Client: The target is an Ivy family c-type lysozyme inhibitor from an unclassified Bradyrhizobium.

Target sequence: MQWQFRLGLVVMYVACSPAIAAEPYLSNMIKKPAYAQTLKSLLDHAGNLPSWTQEVLKPKGARVESTAIHAAINGTVYDVFFSCEPHNCNAAALVVMFAPNGTQAWGALLKEGTISYLGTPSDAQQAVLKKELGPKL

Starting minibinder: MEKNGVTVTPDPPRHARNPKKGTMVLQQYFTVIRDGEETEEFLELEYPPDTSPEVIEQKVQEFVEELVK

Predicted complex (target, then binder):
């Protein structure tokens, strides 16, 4: 699994498996006011969202969620979070992307076989969001 | 894995959780080739957070074995 590396970076490899263990869930991030407020604004401005998506706004919401992934677009690193409806995760999913410090958010919704985008993501942002929605999309 | 003329190729799993229930969730897609036809299978496995990795691996293997029957 880990650290079979034999590079000169072995010293930097030292430590810490916390990088893997330290990746937050969206439920952790929304305890921070900027992320909670920005996420709520994103969802409030979207039309026709399925009711399960409201659970994404709650730290203890009834949804399935993954840890963050990080995407670099033109030198800016975005935090990207997958969530889905319990027992329906291959058909009902929401991916949310945050700018640094939670200052802005974008999203992609999988619903009834259709992908729709939230917050007017750029083409590059859409590609990241779509990839995280599912491997076959 | 290849058995009985069936090929099963896993995608990397997604490791998730349900914060309301306090459970962990493994999600994994598999490409199945049977009689020259390709289909997609999806495994979603919910488990307590203290479940050992070996138990999870065994349950995934059991799912794959069922696919190759």
């Amino acid at each position: 699994m880990q650290w079979q590396f034999r590079l000169g970076l072995v010293v930097m490899y030292v430590a810490c498996s916390p990088a893997i263990a330290a990746e937050p869930y969206l439920s952790n991030m929304i305890k921070k006011p900027a992320y909670a407020q920005t996420l709520k604004s994103l969802l409030d401005h979207a039309g026709n969202l399925p009711s399960w998506t409201q659970e994404v706004l709650k730290p203890k919401g009834a949804r399935v969620e993954s840890t963050a992934i990080h995407a670099a677009i033109n030198g800016t690193v975005y935090d990207v979070f997958f969530s889905c409806e319990p027992h329906n995760c291959n058909a009902a999913a929401l991916v949310v992307m945050f700018a640094p410090n939670g200052t802005q958010a974008w999203g992609a919704l999988l619903k009834e076989g259709t992908i729709s985008y939230l917050g007017t993501p750029s083409d590059a942002q859409q590609a990241v969001l779509k990839k995280e929605l599912g491997p076959k999309l | 894995m290849e058995k009985n003329g069936v090929t099963v190729t896993p995608d990397p799993p997604r490791h998730a959780r349900n914060p309301k229930k306090g459970t962990m969730v493994l999600q994994q897609y598999f490409t199945v080739i049977r009689d020259g036809e390709e289909t997609e299978e999806f495994l979603e496995l919910e488990y307590p957070p203290d479940t050992s990795p070996e138990v999870i691996e065994q349950k995934v293997q059991e799912f794959v074995e069922e696919l190759v029957k």

Consultant: Every structure and outcome here comes from prediction, and no binding has been measured.

Client: The first variant changes the binder's Met24 to Phe. This strand residue only grazes the target's Tyr25. What happens?

Consultant: Computed binding is essentially unchanged. Phe is just as marginal a neighbor of Tyr25, so the ring seems to find no useful surface. The starting design remains the reference, the best so far, on which each edit is made.

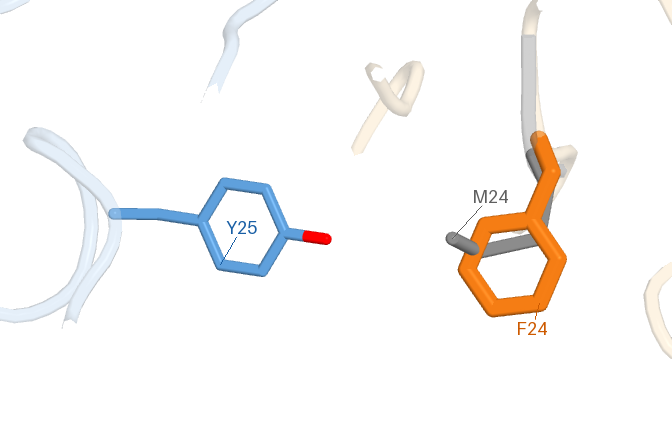
Met24 to Phe near the target's Tyr25, with the old side chain gray, the new one orange and target residues blue. Dashes in these pictures mark polar contacts in a single prediction; a bond that most other predictions lack is treated as absent in the text.

Client: What about the binder's His15 to Leu? It sits in a strand and brushes the target's Ser66 and Thr67.

Consultant: Computed binding goes down sharply, and the edit is dropped. Leu15 makes a backbone hydrogen bond with Thr67, which would ordinarily help, so the contacts don't explain the loss.

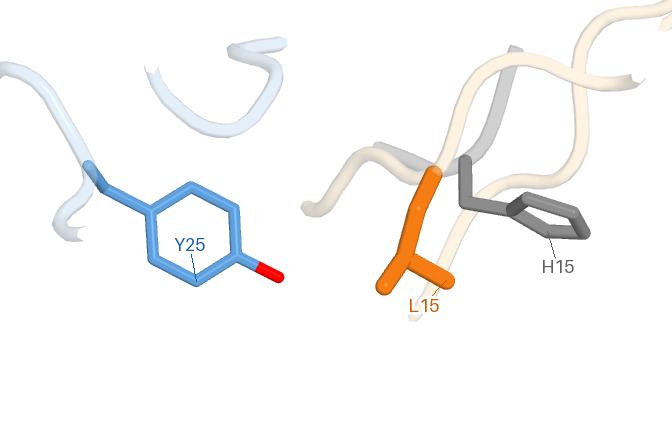
His15 to Leu, shown with the target's Tyr25.

Client: And Phe42 to Leu, on the binder strand where the ring rests against the target's Asn90?

Consultant: That is computed to be unfavorable, so Phe stays. Leu still reaches Asn90, but the binder's Gln27 loses contact with the target's Cys89. The broad ring may support the surrounding packing better than a smaller, branched side chain.

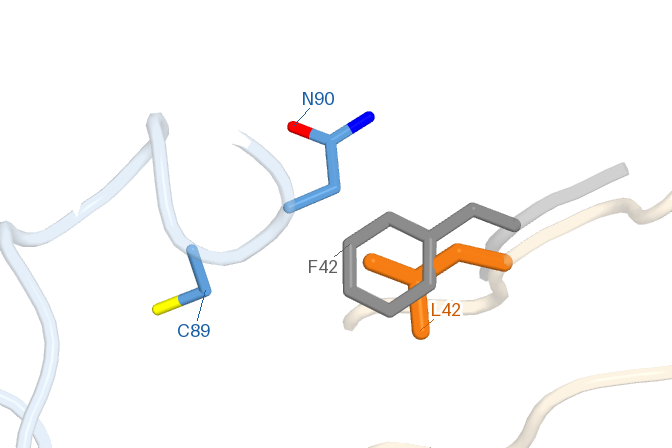
Phe42 to Leu beside the target's Cys89 and Asn90.

Client: Suppose the binder's His15, with its light touch on the target's Ser66 and Thr67, becomes Tyr.

Consultant: Computed binding goes down, though less than with Leu. Tyr only skims Ser66. His is retained, and since it makes so little contact, any advantage may lie in how it shapes the binder's strand.

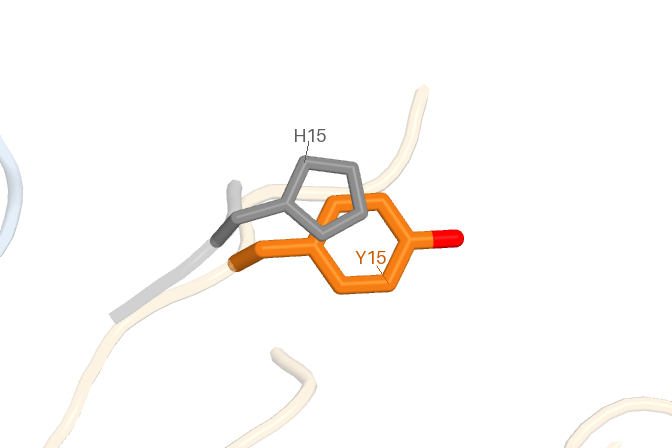
His15 to Tyr, with no target residue near enough to be drawn.

Client: In a binder loop, Lys20 lies against the target's Ala62. How does Lys20 to Ala fare?

Consultant: The edit is computed to be favorable, and this variant becomes the reference. Ala keeps the contact with Ala62, so a methyl group apparently suffices. Removing a long, positive side chain may also suit a target loop that carries Lys60 and Arg63, though that is an inference.

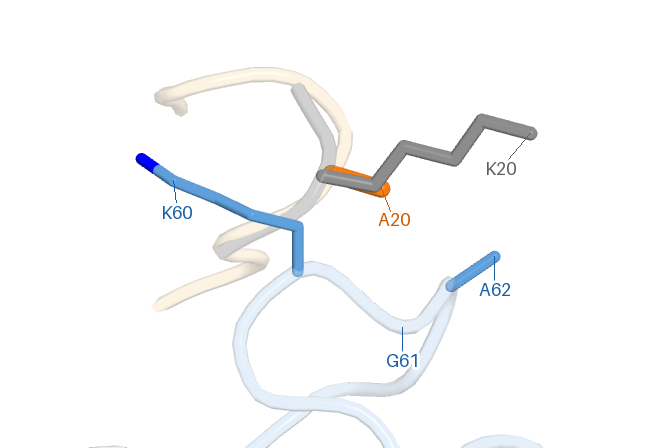
Lys20 to Ala alongside the target's Lys60, Gly61 and Ala62.

Client: With Ala20 in place, what does the binder's Glu40 to Arg do? This strand residue leans on the target's Lys136 and hydrogen bonds to its backbone.

Consultant: Computed binding goes down, so Glu remains. Arg loses Lys136 and only grazes the target's Pro135, while the binder's Tyr29 parts from the target's Asn90 and Gly134. Placing a positive charge near a lysine may contribute in this setting.

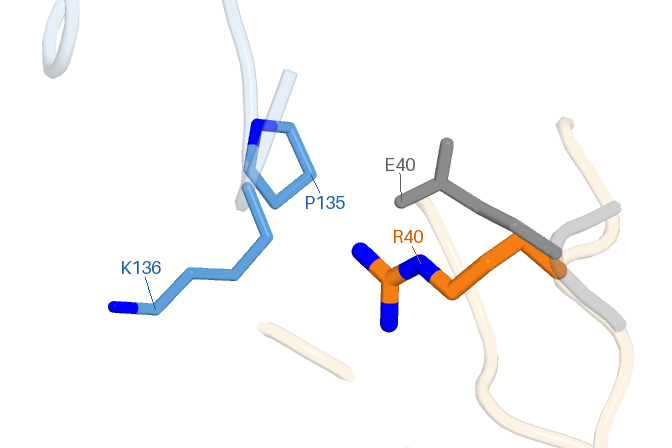
Glu40 to Arg near the target's Pro135 and Lys136.

Client: Now the binder's Arg17 to Lys. From its strand, Arg touches the target's Tyr25, hydrogen bonds to Ser27, and holds Glu65 through both a salt bridge and backbone pairing.

Consultant: This swap is computed to be unfavorable and is not kept. Lys still touches Tyr25 and pairs with the Glu65 backbone, but the salt bridge and the Ser27 bond disappear. The binder's neighboring loop gains contacts, while its Tyr29 and Glu40 lose some. Arginine's longer, forked tip probably bridges Ser27 and Glu65 in a way lysine cannot.

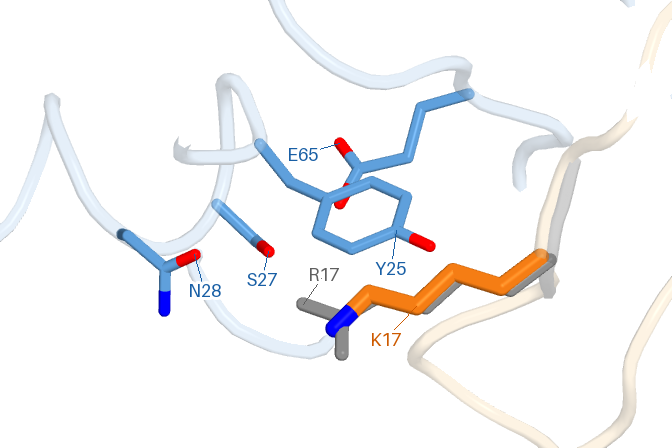
Arg17 to Lys among the target's Tyr25, Ser27, Asn28 and Glu65.

Client: The binder's Pro19, in a loop, nestles against the target's Arg63 and Glu65. What comes of Pro19 to Met?

Consultant: Computed binding holds about level, and the reference stands. Met keeps those neighbors, reaches the target's Tyr25 and forms a backbone hydrogen bond with Arg63, plausibly using the amide hydrogen that proline lacks. However, the binder's Arg17 loses its Ser27 bond and Glu65 salt bridge, so gains and losses may cancel.

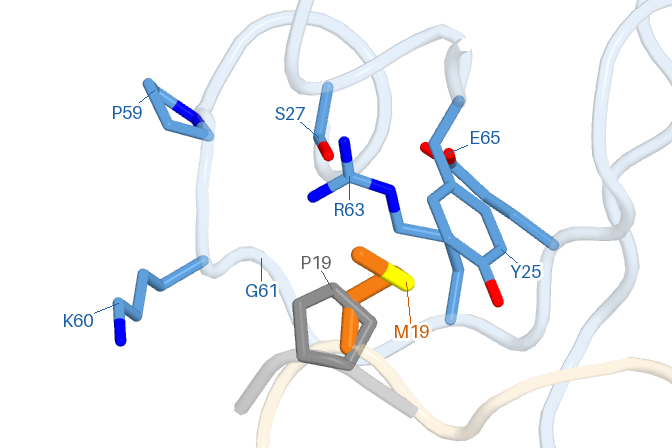
Pro19 to Met, with target residues including Tyr25, Ser27, Arg63 and Glu65.

Client: How about the binder's Glu44 to Ile? Glu sits in a strand, against the target's His87 and Cys89.

Consultant: It is computed to be strongly unfavorable and is discarded. Ile makes only glancing contact with Cys89 and Asn90. The binder's Gln27 and Tyr29 also lose packing, despite a new salt bridge from its Glu38 to the target's Lys136. This target loop seems to prefer a longer, polar partner.

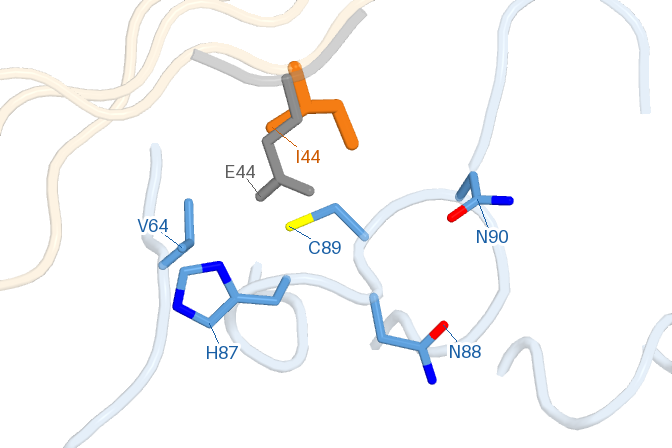
Glu44 to Ile facing the target's Val64, His87, Asn88, Cys89 and Asn90.

Client: Take the binder's Phe42 to Leu again, now on the Ala20 reference, where the ring contacts the target's Cys89 and Asn90.

Consultant: Here computed binding goes down steeply, and Phe is kept. Leu touches both residues, but the binder's Thr31 and Glu40 lose their hydrogen bonds to the target's Lys136, and its Tyr29 leaves the target's Gly134. Both Leu variants shed contacts elsewhere, suggesting that the ring helps seat the binder's sheet.

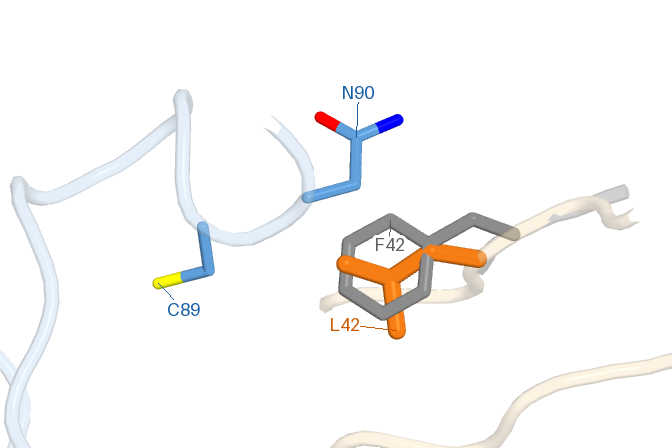
Phe42 to Leu in the Ala20 design, with the target's Cys89 and Asn90.

Client: And the binder's Glu40 to Leu, where Glu lies along the target's Lys136 and bonds to its backbone?

Consultant: The effect is computed to be roughly neutral, so the edit isn't adopted. Leu keeps the packing without the hydrogen bond. Among other shifts, the binder's Glu38 forms a salt bridge with Lys136, which may compensate. An acid at position 40 appears dispensable.

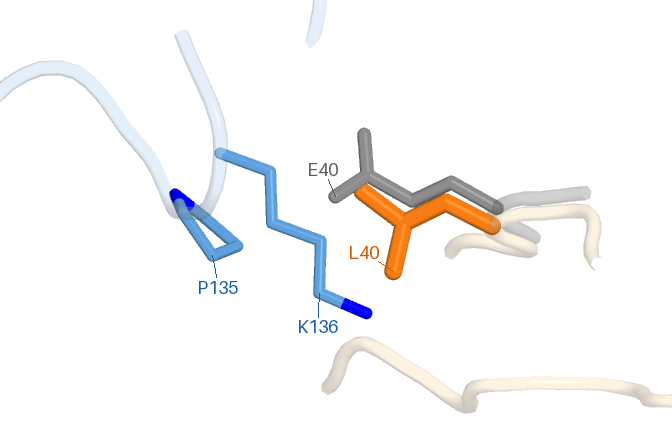
Glu40 to Leu next to the target's Pro135 and Lys136.

Client: The binder's strand residue Gln27 touches the target's Cys89. What is the result of Gln27 to Leu?

Consultant: Computed binding goes up, making this the new reference, with Ala20 and Leu27. Leu contacts the target's Phe82 as well as Cys89, a nonpolar patch that likely suits a hydrocarbon better than an amide. The binder's Glu44 gains hydrogen bonds to the target backbone at His87 and Asn88, and its Ala20 pairs with Gly61. The binder's Tyr29 does give up Gly134, and its Glu40 the Lys136 backbone bond.

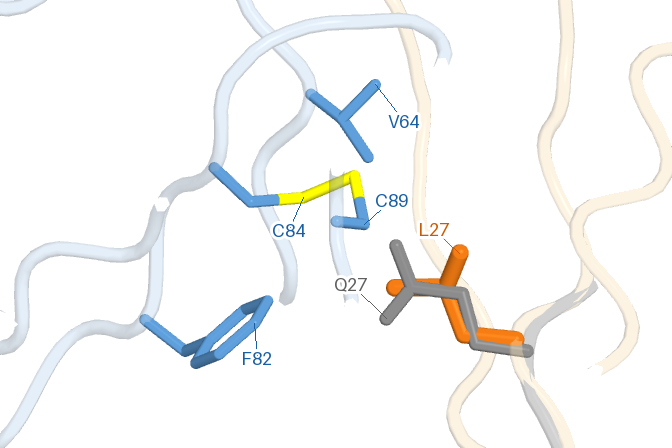
Gln27 to Leu amid the target's Val64, Phe82, Cys84 and Cys89.

Client: On that reference, the binder's Glu44 touches the target's His87 and Cys89 and hydrogen bonds to the backbone of His87, Asn88 and Cys89. What about Glu44 to Leu?

Consultant: A large drop in computed binding follows, and Glu stays. Leu retains only the Cys89 contact, and the binder's Tyr29 loses the target's Asn90. Neither Leu nor Ile has a side chain that can accept hydrogen bonds, a likely reason both suit this loop poorly.

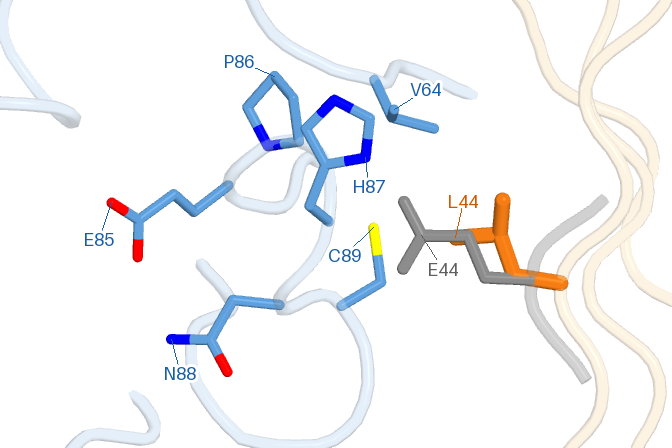
Glu44 to Leu by the target's Val64 and its loop from Glu85 to Cys89.

Client: What does the binder's Glu40 to Arg do with Leu27 present? Glu now simply rests against the target's Lys136.

Consultant: Computed binding hardly moves, and the reference is unchanged. Arg keeps that contact despite the neighboring positive charges. Repulsion alone therefore can't explain the earlier loss; perhaps it matters that this reference has no Glu40 backbone bond to lose.

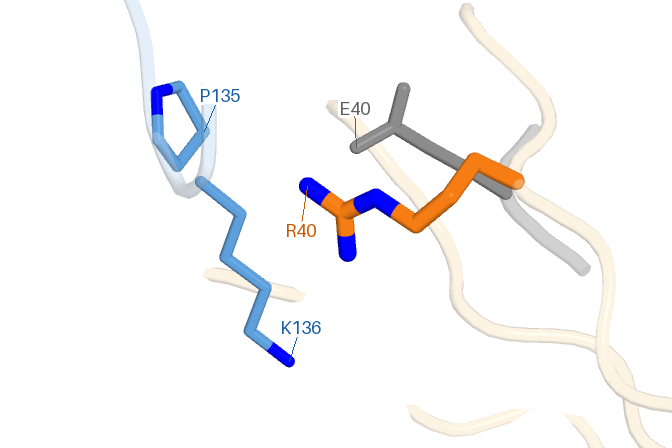
Glu40 to Arg in the Leu27 design, with the target's Pro135 and Lys136.

Client: Consider the binder's Arg14 to Lys. This strand residue contacts the target's Ser66 and Phe82, and forms a salt bridge and a hydrogen bond to the backbone with Glu132.

Consultant: The edit is computed to be about neutral, so Arg carries on. Lys preserves all those interactions, with small shifts elsewhere. Unlike position 17, this site seems content with either long, positive side chain.

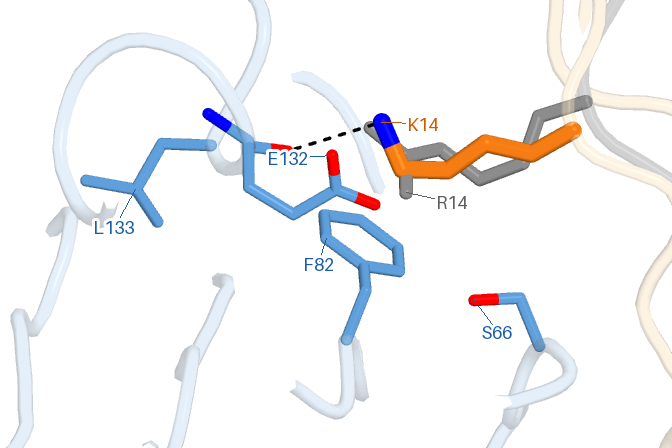
Arg14 to Lys with the target's Ser66, Phe82, Glu132 and Leu133.

Client: And if the binder's Pro19, against the target's Arg63 and Glu65, becomes Leu?

Consultant: There is no clear change in computed binding, and Pro remains. Leu touches the target's Ser27, Lys60 and Glu65 and bonds to the Arg63 backbone, while the binder's Ala20 loses its bond to Gly61. As with Met, the loop seems to trade contacts without a net gain.

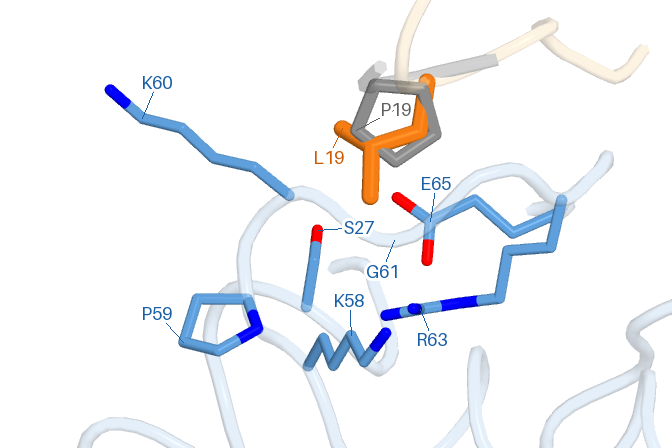
Pro19 to Leu, with target residues including Ser27, Lys60, Arg63 and Glu65.

Client: What about the binder's Glu46 to Ser, a strand position that just brushes the target's His87?

Consultant: Computed binding stays much the same, and the edit is left out. Ser has no lasting target contact, and the binder's Ala20 again loses its Gly61 bond. Position 46 looks peripheral.

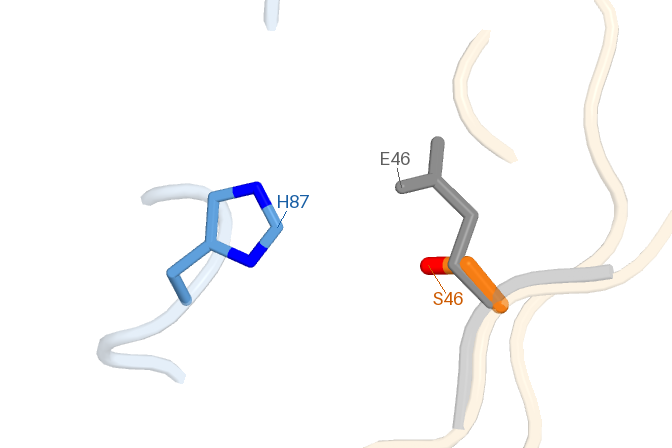
Glu46 to Ser near the target's His87.

Client: Which design comes out best, then?

Consultant: The one carrying Lys20 to Ala and Gln27 to Leu. Its computed binding is far above the start, and its interface is predicted with confidence.

Final sequence: MEKNGVTVTPDPPRHARNPAKGTMVLLQYFTVIRDGEETEEFLELEYPPDTSPEVIEQKVQEFVEELVK

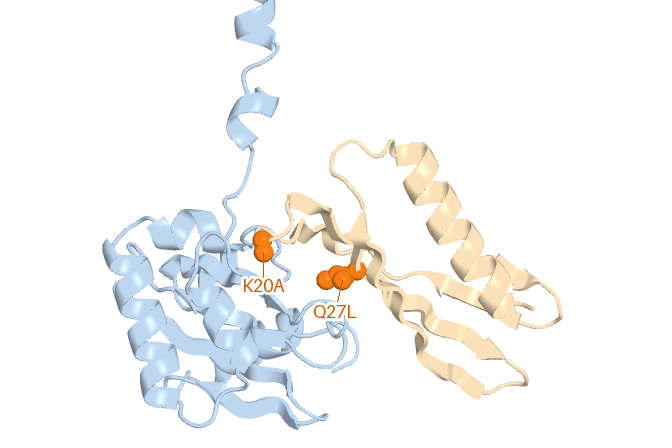
The final complex, with the target pale blue, the binder pale orange and the changed side chains as orange spheres.

Client: What does this target want from a binder?

Consultant: The predictions favor a nonpolar center with polar anchors around it. On the binder, that means Leu27 against the target's Phe82 and Cys89, an aromatic ring at 42 over Cys89 and Asn90, and Glu44 bonding to the backbone from His87 to Cys89. They also favor Arg17 for the target's Ser27 and Glu65, Arg or Lys at 14 for Glu132, and a small residue at 20 beside Ala62. The binder's Ala16, Val25, Tyr29 and Thr31 make contacts too, but no variant tests them.

Binder positions 19, 24 and 46 tolerate the edits tried, as does 40, apart from Arg in one setting. The predictions argue against Leu or Ile at 44, Leu at 42, Lys at 17, and Leu or Tyr in place of His15, however little that residue touches the target.